The target is the condensin complex subunit 1 C-terminal domain-containing protein from Gnathostomata.

Target sequence: MPQPPAPPPGATAIVYADLIPDLIMKLRTELDEIQELILKTLHFCLLVDTKHALHAEGISVLKTKLKHSSALIRSLAAQALIDISVPLEGKNKVCEEKVIPILVELLSDPESEVRASAAGALMFATITTQGE

Starting nanobody, numbered sequentially rather than by an antibody scheme: QVQLQESGGGLVQAGGSLRLSCTASGRTEGIVLMGWFRQAPGKEREFVATVTVSKGLTDYADSVKGRFTISRDNAKNTVYLQMNSLKPEDTAVYYCAALSLDPVDENRASFYWGQGTQVTVSS

Folding the sequences together gives this model.
């Protein structure tokens, strides 16, 4: 097995300083440009640790961003949902929070990046553990 | 309860072409998306191309744009992947995939996978 990749320095610092819940909270209310930066940062943080985001209502907040007027924010939110759906707890929570129907709507989104990210999120949220 | 049957894989020289096909059977009325993913040895399964059932919207991975074309049979339940200008880095097991919504519970969906078909591109 190859060594796990070194985490990006900024994402690791955020995780070790326990800042993921603060990022989730700020995602709710910041200006669009800041929301974009937060979502990009969360992608890297979620590669390191998903537990703190799950326990900070991360899926609920990400769900609201799937309906944002900005295609970039919709795409980045779907991408974060891919990351948070890797562990079984995330998969279960995506179903519990009723995210699946919204992701299905995004399969017809006018922007191709949103459609691709939504398909990815649906794949990870619905993959069974059978043989894979 | 969706079964996917792929065909069309094989060995081809770089620059060549292959056409993959995939037919869905079983309870297919809930299928909203069909497509192709691939997995090279030691790598994660990756997106290649998808097509939506209702509107026929297609999407491609950047690495295959302009070379691969996904299409769907008008009789439905069959998708094709035309792979042109093949490169050694396209070598992988190609999996057909379908996303199906549960007819009763809209909060449930399932991704179904075929058994995969090997594509090998030699230099």

All structures and outcomes here are model-based predictions, and none has been tested experimentally.

What's the verdict on changing the binder's D to Y at position 59, in CDR2?

Result: Unfavourable, with much weaker predicted binding. D59 forms a salt bridge with the target's R115, and with tyrosine the binder cannot be placed reliably. The lost charge, the added bulk or both may be responsible. The starting design remains the current lead.

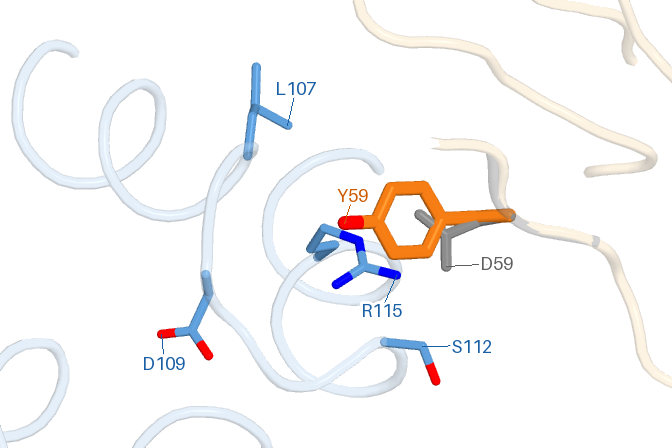
D to Y at position 59, overlaid on the earlier pose near target L107, D109, S112 and R115, with the old side chain gray, the new one orange and target residues blue. In every panel, a dashed line is a polar contact in that particular model; the text follows the consensus of the predictions, so the two can differ.

Were the binder to carry L to N at position 33, in CDR1, how would it fare?

Result: Likely far worse than the current lead. L33 only grazes the target's L107 and A119, yet with asparagine no dependable complex emerges. A polar amide probably suits these nonpolar neighbours poorly, and the leucine may also support its own loop.

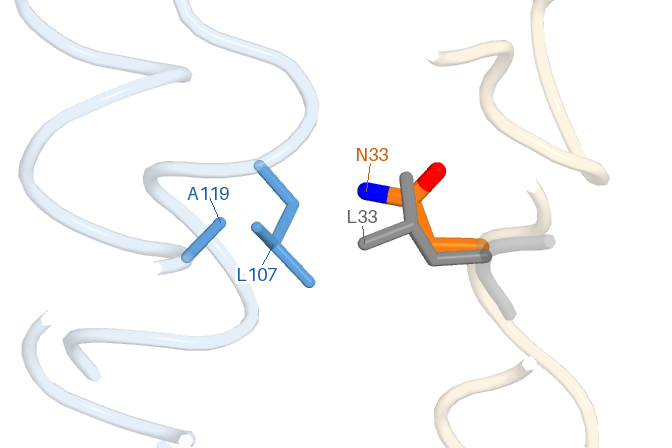
L to N at position 33, with target L107 and A119.

Does L to F at position 57, in CDR2, reduce the binder's affinity?

Result: No, predicted affinity rises sharply, and this variant becomes the current lead. Like leucine, phenylalanine rests against the target's S108 and R115, but its flat ring may suit the arginine's guanidinium group better. The pose also shifts: binder V32 reaches target L107, and binder L99 and F111 reach target T126. The gain comes even though binder D59 loses its salt bridge to R115 and binder W113 leaves target M123.

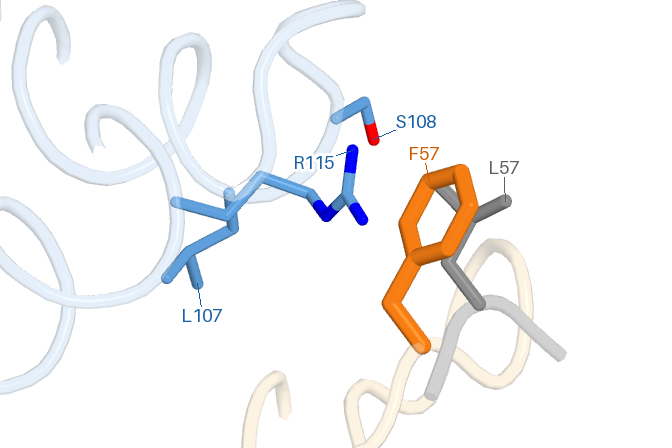
L to F at position 57, with target L107, S108 and R115.

Can a variant with K to G at position 55, in CDR2, out-bind the current lead?

Result: No, it is predicted to fall far short. K55 lies against the target's S108, whereas glycine makes no lasting contact. Binder F57 also loses S108, although binder L33 settles onto target L107. The long lysine side chain seems to help seat this loop.

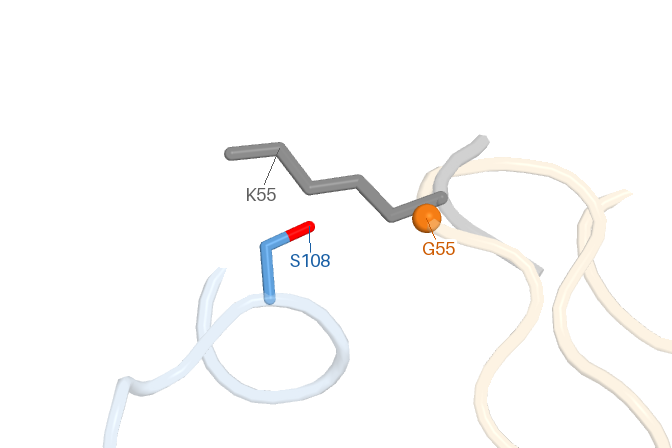
K to G at position 55, with target S108.

Would four edits together change binding: K to N at position 55, F to P at 57, and, in CDR3, L to F at 99 and F to L at 111?

Result: Yes, the variant is expected to bind far more weakly. N55 and P57 both lose the target's S108, though P57 keeps R115. F99 keeps target L122 but loses T126, and L111 trades target M123, T126 and I127 for T128. The pose shifts, bringing binder L33 to target M123 and binder F37 and F47 to target F124. No single edit can be blamed.

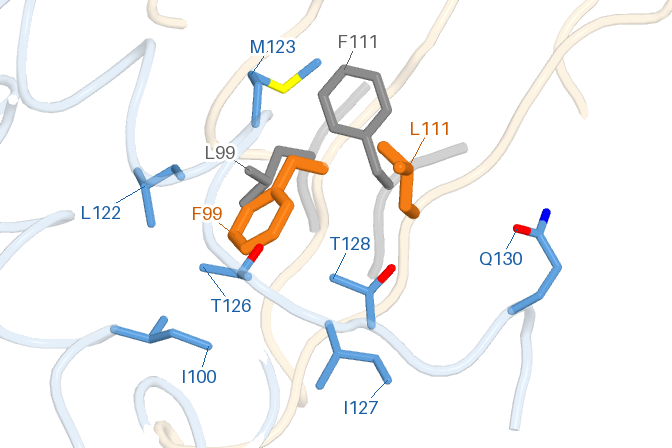
F to L at position 111 and L to F at 99, with target I100, L122, M123, T126, I127, T128 and Q130.

Is L to F at position 101, in CDR3, an improvement or a regression?

Result: A large predicted regression. The binder's leucine touches target V104, and phenylalanine extends that contact to target I100 and P101. Meanwhile, binder F111 loses target I127. The ring may win local contact at the expense of how the rest of CDR3 sits.

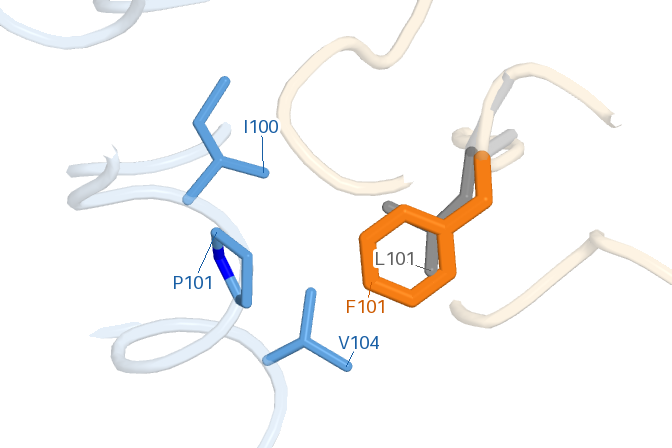
L to F at binder position 101, with target I100, P101 and V104.

What's the verdict on K to V at position 55?

Result: Unfavourable, with far weaker modelled binding. Valine only brushes the target's S108, where lysine makes firm contact, and a new contact between binder D59 and target A116 does not compensate. Glycine, asparagine and valine all lack lysine's reach and charge, so either property could matter.

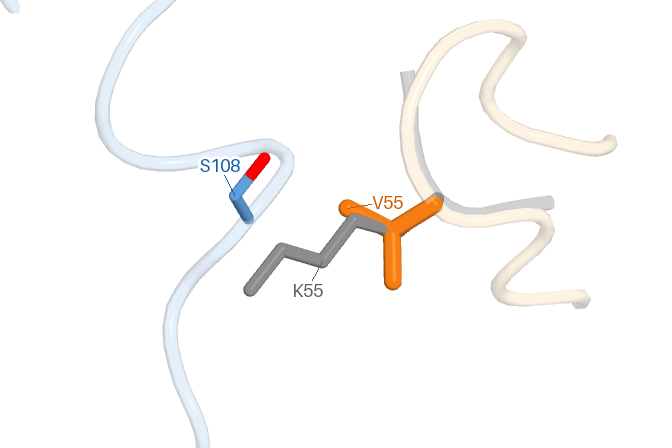
K to V at position 55, with target S108.

How would the binder fare with V to W at position 32, in CDR1?

Result: Likely much worse than the current lead. V32 nestles against the target's V104 and L107, while the tryptophan variant has no trustworthy placement. Both residues are hydrophobic, so the likely problem is that the indole is too large for the space.

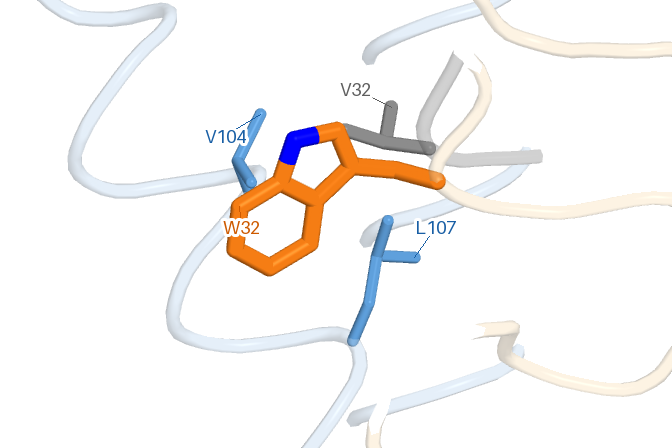
V to W at position 32, with target V104 and L107.

Does F to Y at position 57 reduce affinity?

Result: No, predicted affinity holds about steady. Tyrosine meets the target's S108 and R115 just as phenylalanine does. The ring appears to do the work, with the hydroxyl adding little. The current lead keeps F57.

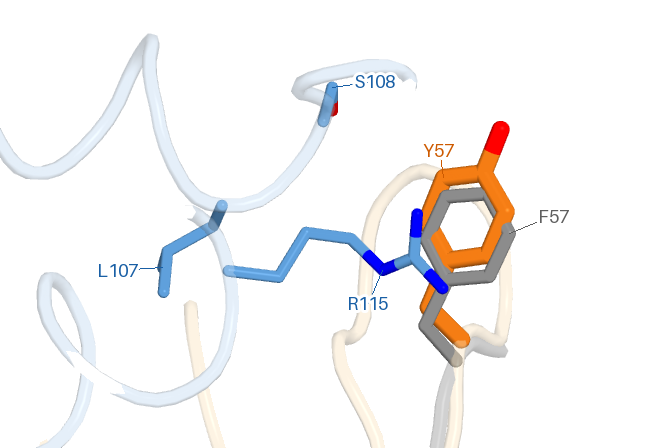
F to Y at position 57, with target L107, S108 and R115.

Can a variant with D to I at position 59 out-bind the current lead?

Result: Yes, it is predicted to, and it becomes the current lead. Since the shift that came with F57, D59 has had no salt bridge and only skims the target's A116. Isoleucine sits snugly against that alanine, and binder L33 gains firm contact with target L107. An unpaired charge probably gives way to a better nonpolar fit. The earlier tyrosine was both bulkier and introduced while the salt bridge was still present.

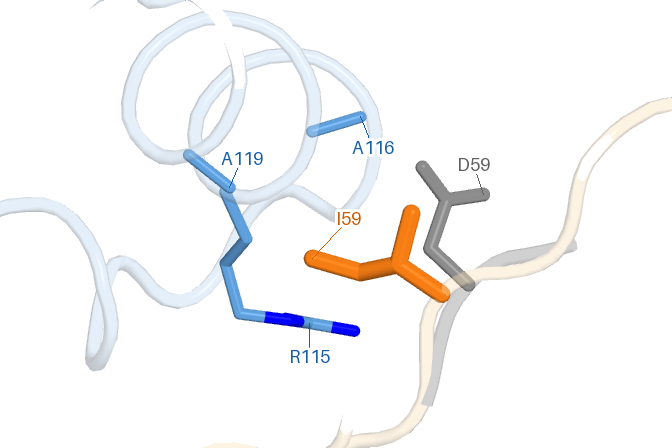
D to I at position 59, with target R115, A116 and A119.

Would binding differ with T to K at position 52 and I to L at 59, in CDR2, plus L to R at 99 and N to Y at 107, in CDR3?

Result: Yes, it is expected to be far weaker. In the current lead, binder T52 contacts target L107, I59 contacts A116, L99 contacts L122 and T126, and N107 contacts K98 and P101. The variant yields no credible arrangement. Placing two long, charged side chains beside target leucines is a plausible cause, but the edits cannot be separated.

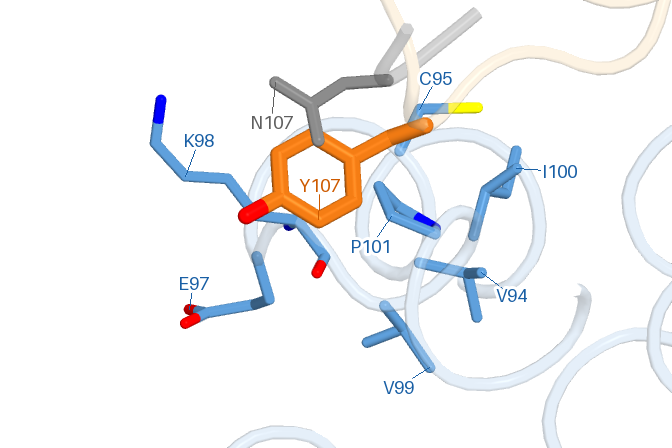
N to Y at binder position 107, overlaid on the earlier pose near target V94, C95, E97, K98, V99, I100 and P101.

Is it an improvement or a regression to combine L to V at position 33 with three CDR3 edits, E to D at 106, N to G at 107 and F to Y at 111?

Result: A large computed regression. Beforehand, binder L33 touches target L107 and A119, E106 touches P101, N107 touches K98 and P101, and F111 touches M123, T126 and I127. Afterwards, the binder's position is uncertain. Three side chains shrink and the fourth brings a hydroxyl to a mostly nonpolar patch, and any of these changes could contribute.

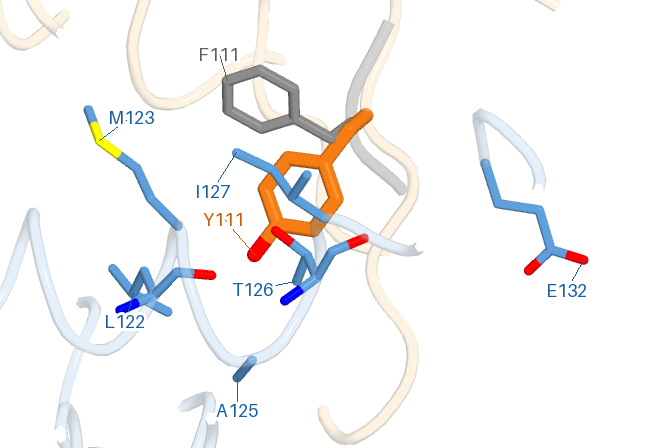
F to Y at position 111, overlaid on the earlier pose near target L122, M123, A125, T126, I127 and E132.

What's the verdict on S to G at position 110, in CDR3?

Result: Neutral, with predicted binding essentially unchanged. Neither residue keeps in touch with the target, which probably explains the tolerance. Neighbouring binder A109 loses target I100 at no evident cost. The current lead retains S110.

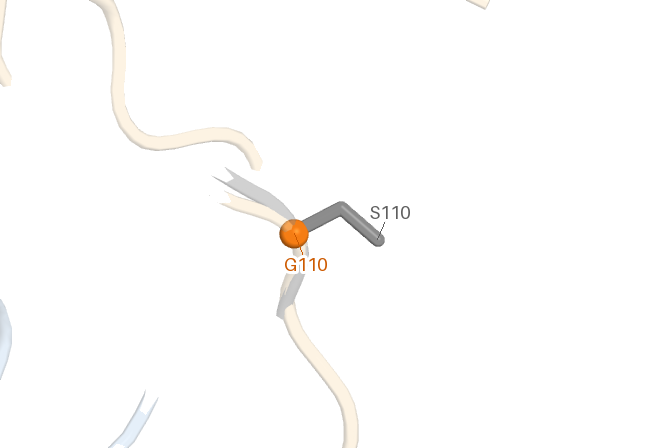
S to G at position 110, with no target residue close enough to draw.

Were the binder to carry F to R at position 57, how would it fare?

Result: Likely far worse than the current lead. The ring that lies against the target's S108 and R115 is gone, and no convincing complex forms. Arginine would put a positive charge beside R115, so repulsion may compound the loss of the ring.

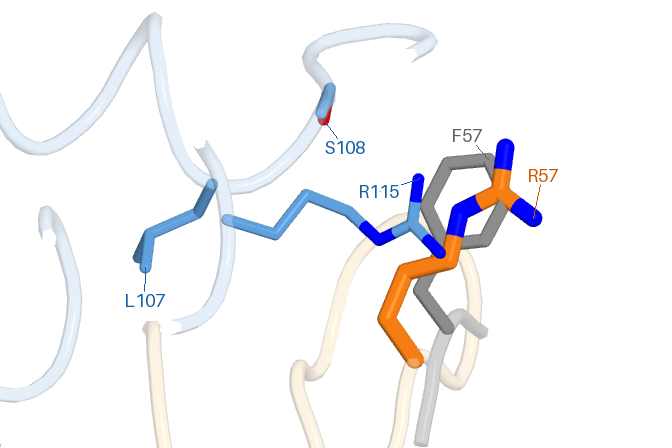
F to R at position 57, with target L107, S108 and R115.

Does affinity drop with S to K at position 54, in CDR2, together with L to I at 99, S to A at 100 and E to P at 106, in CDR3?

Result: No, predicted affinity increases, and all four edits pass into the current lead. I99 keeps the target's L122 and exchanges T126 for the more hydrophobic M123. K54 only grazes target S108, as serine did, and binder position 100 still makes no lasting contact. P106 lightly touches target I100 and P101, where glutamate pressed on P101, and binder A109 loses target I100. Better nonpolar packing or a stiffer loop could help, but the credit belongs to the set.

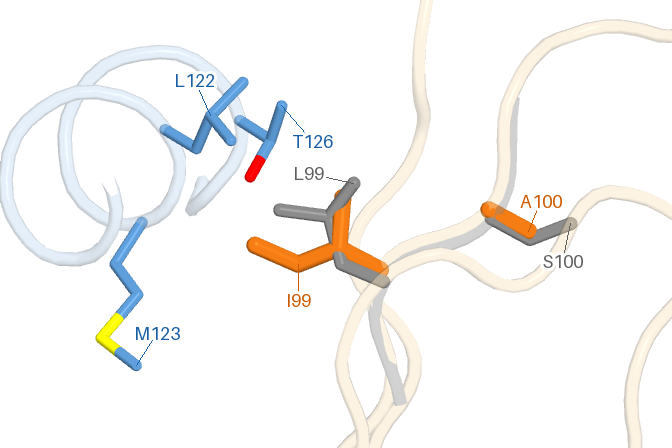
L to I at position 99 and S to A at 100, with target L122, M123 and T126.

Can a variant with P to Y at position 106 out-bind the current lead?

Result: No, it is predicted to roughly tie. Both side chains merely skim the target's I100 and P101. Tolerance of such different shapes suggests a peripheral position where proline's rigidity is not essential. P106 stays.

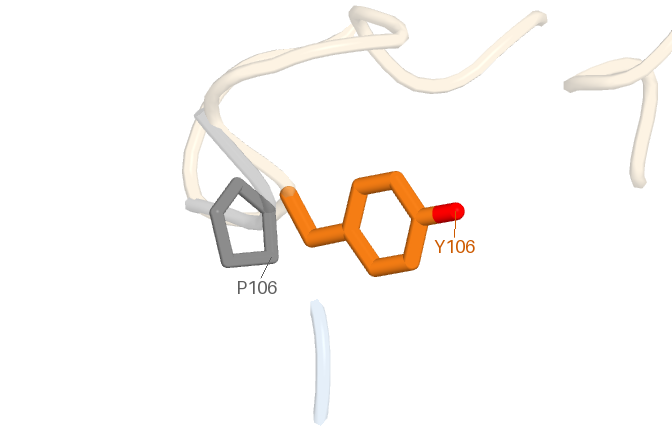
P to Y at position 106, with no target residue close enough to draw.

Would V to I at position 32 leave the binder binding any differently?

Result: No, it is expected to bind about the same. Isoleucine keeps valine's contacts with the target's V104 and L107, and binder N107 picks up target P101. There seems to be room for an extra carbon here, though not for tryptophan. The current lead keeps V32.

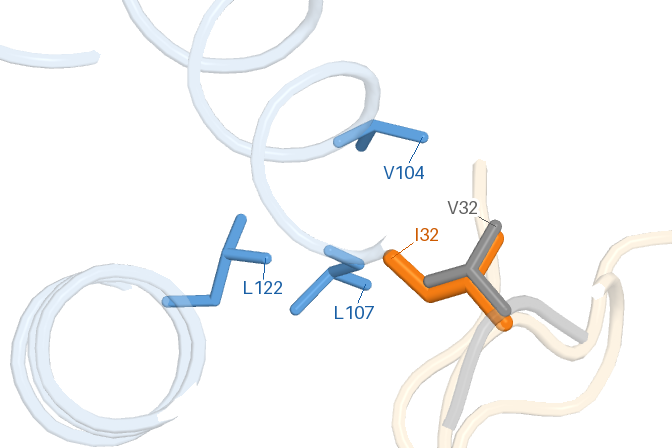
V to I at position 32, with target V104, L107 and L122.

Is I to Y at position 99 an improvement or a regression?

Result: A large predicted regression. Tyrosine keeps the target's L122 but trades M123 for T126, while binder F111 slips from target T126 and I127 to T128. Binder L101 gains target V104 and binder N107 gains target P101, without making up the difference. The ring probably crowds F111 out of place.

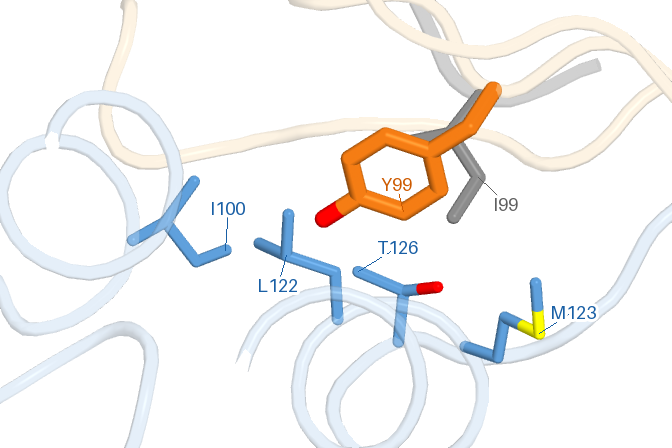
I to Y at position 99, with target I100, L122, M123 and T126.

The best design overall is therefore the current lead, carrying K54, F57, I59, I99, A100 and P106. It is predicted to bind far better than the start, with a confidently modelled interface.

Final sequence: QVQLQESGGGLVQAGGSLRLSCTASGRTEGIVLMGWFRQAPGKEREFVATVTVKKGFTIYADSVKGRFTISRDNAKNTVYLQMNSLKPEDTAVYYCAAIALDPVDPNRASFYWGQGTQVTVSS

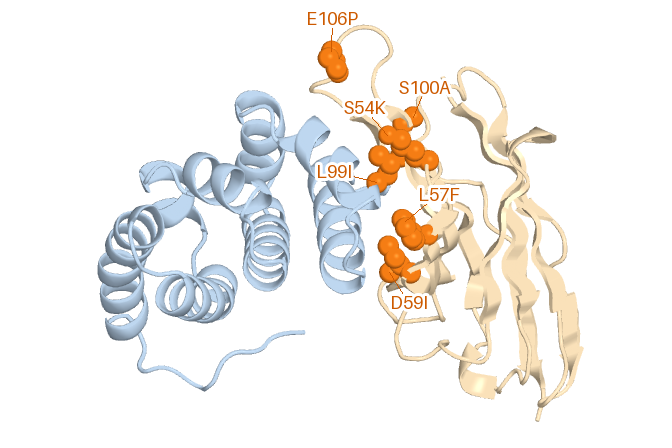
The whole final complex, with the target pale blue, the binder pale orange and side chains that differ from the start as orange spheres.

What does this target want from a binder? The predictions favor close, mostly nonpolar packing against its helices. In CDR1, they favor valine or isoleucine at 32 against target V104 and L107, and leucine at 33 against target L107 and A119. In CDR2, they favor lysine at 55 by target S108, an aromatic ring at 57 against target S108 and R115, and isoleucine at 59 on target A116.

In CDR3, the favored arrangement has an aliphatic residue at 99 against target L122 and M123, with F111 covering target M123, T126 and I127. Binder F37, F47 and T50 also gather around target M123, while binder T52 meets target L107 and binder N107 meets target K98, though none of these is varied alone. Binder positions 106 and 110 appear more forgiving.

The predictions argue against large rings at binder positions 32, 99 and 101, tyrosine in place of a salt-bridged D59, a polar amide at 33, short side chains at 55 and a positive charge at 57. They favor side chains that fit without displacing their neighbours, even over those that add contacts.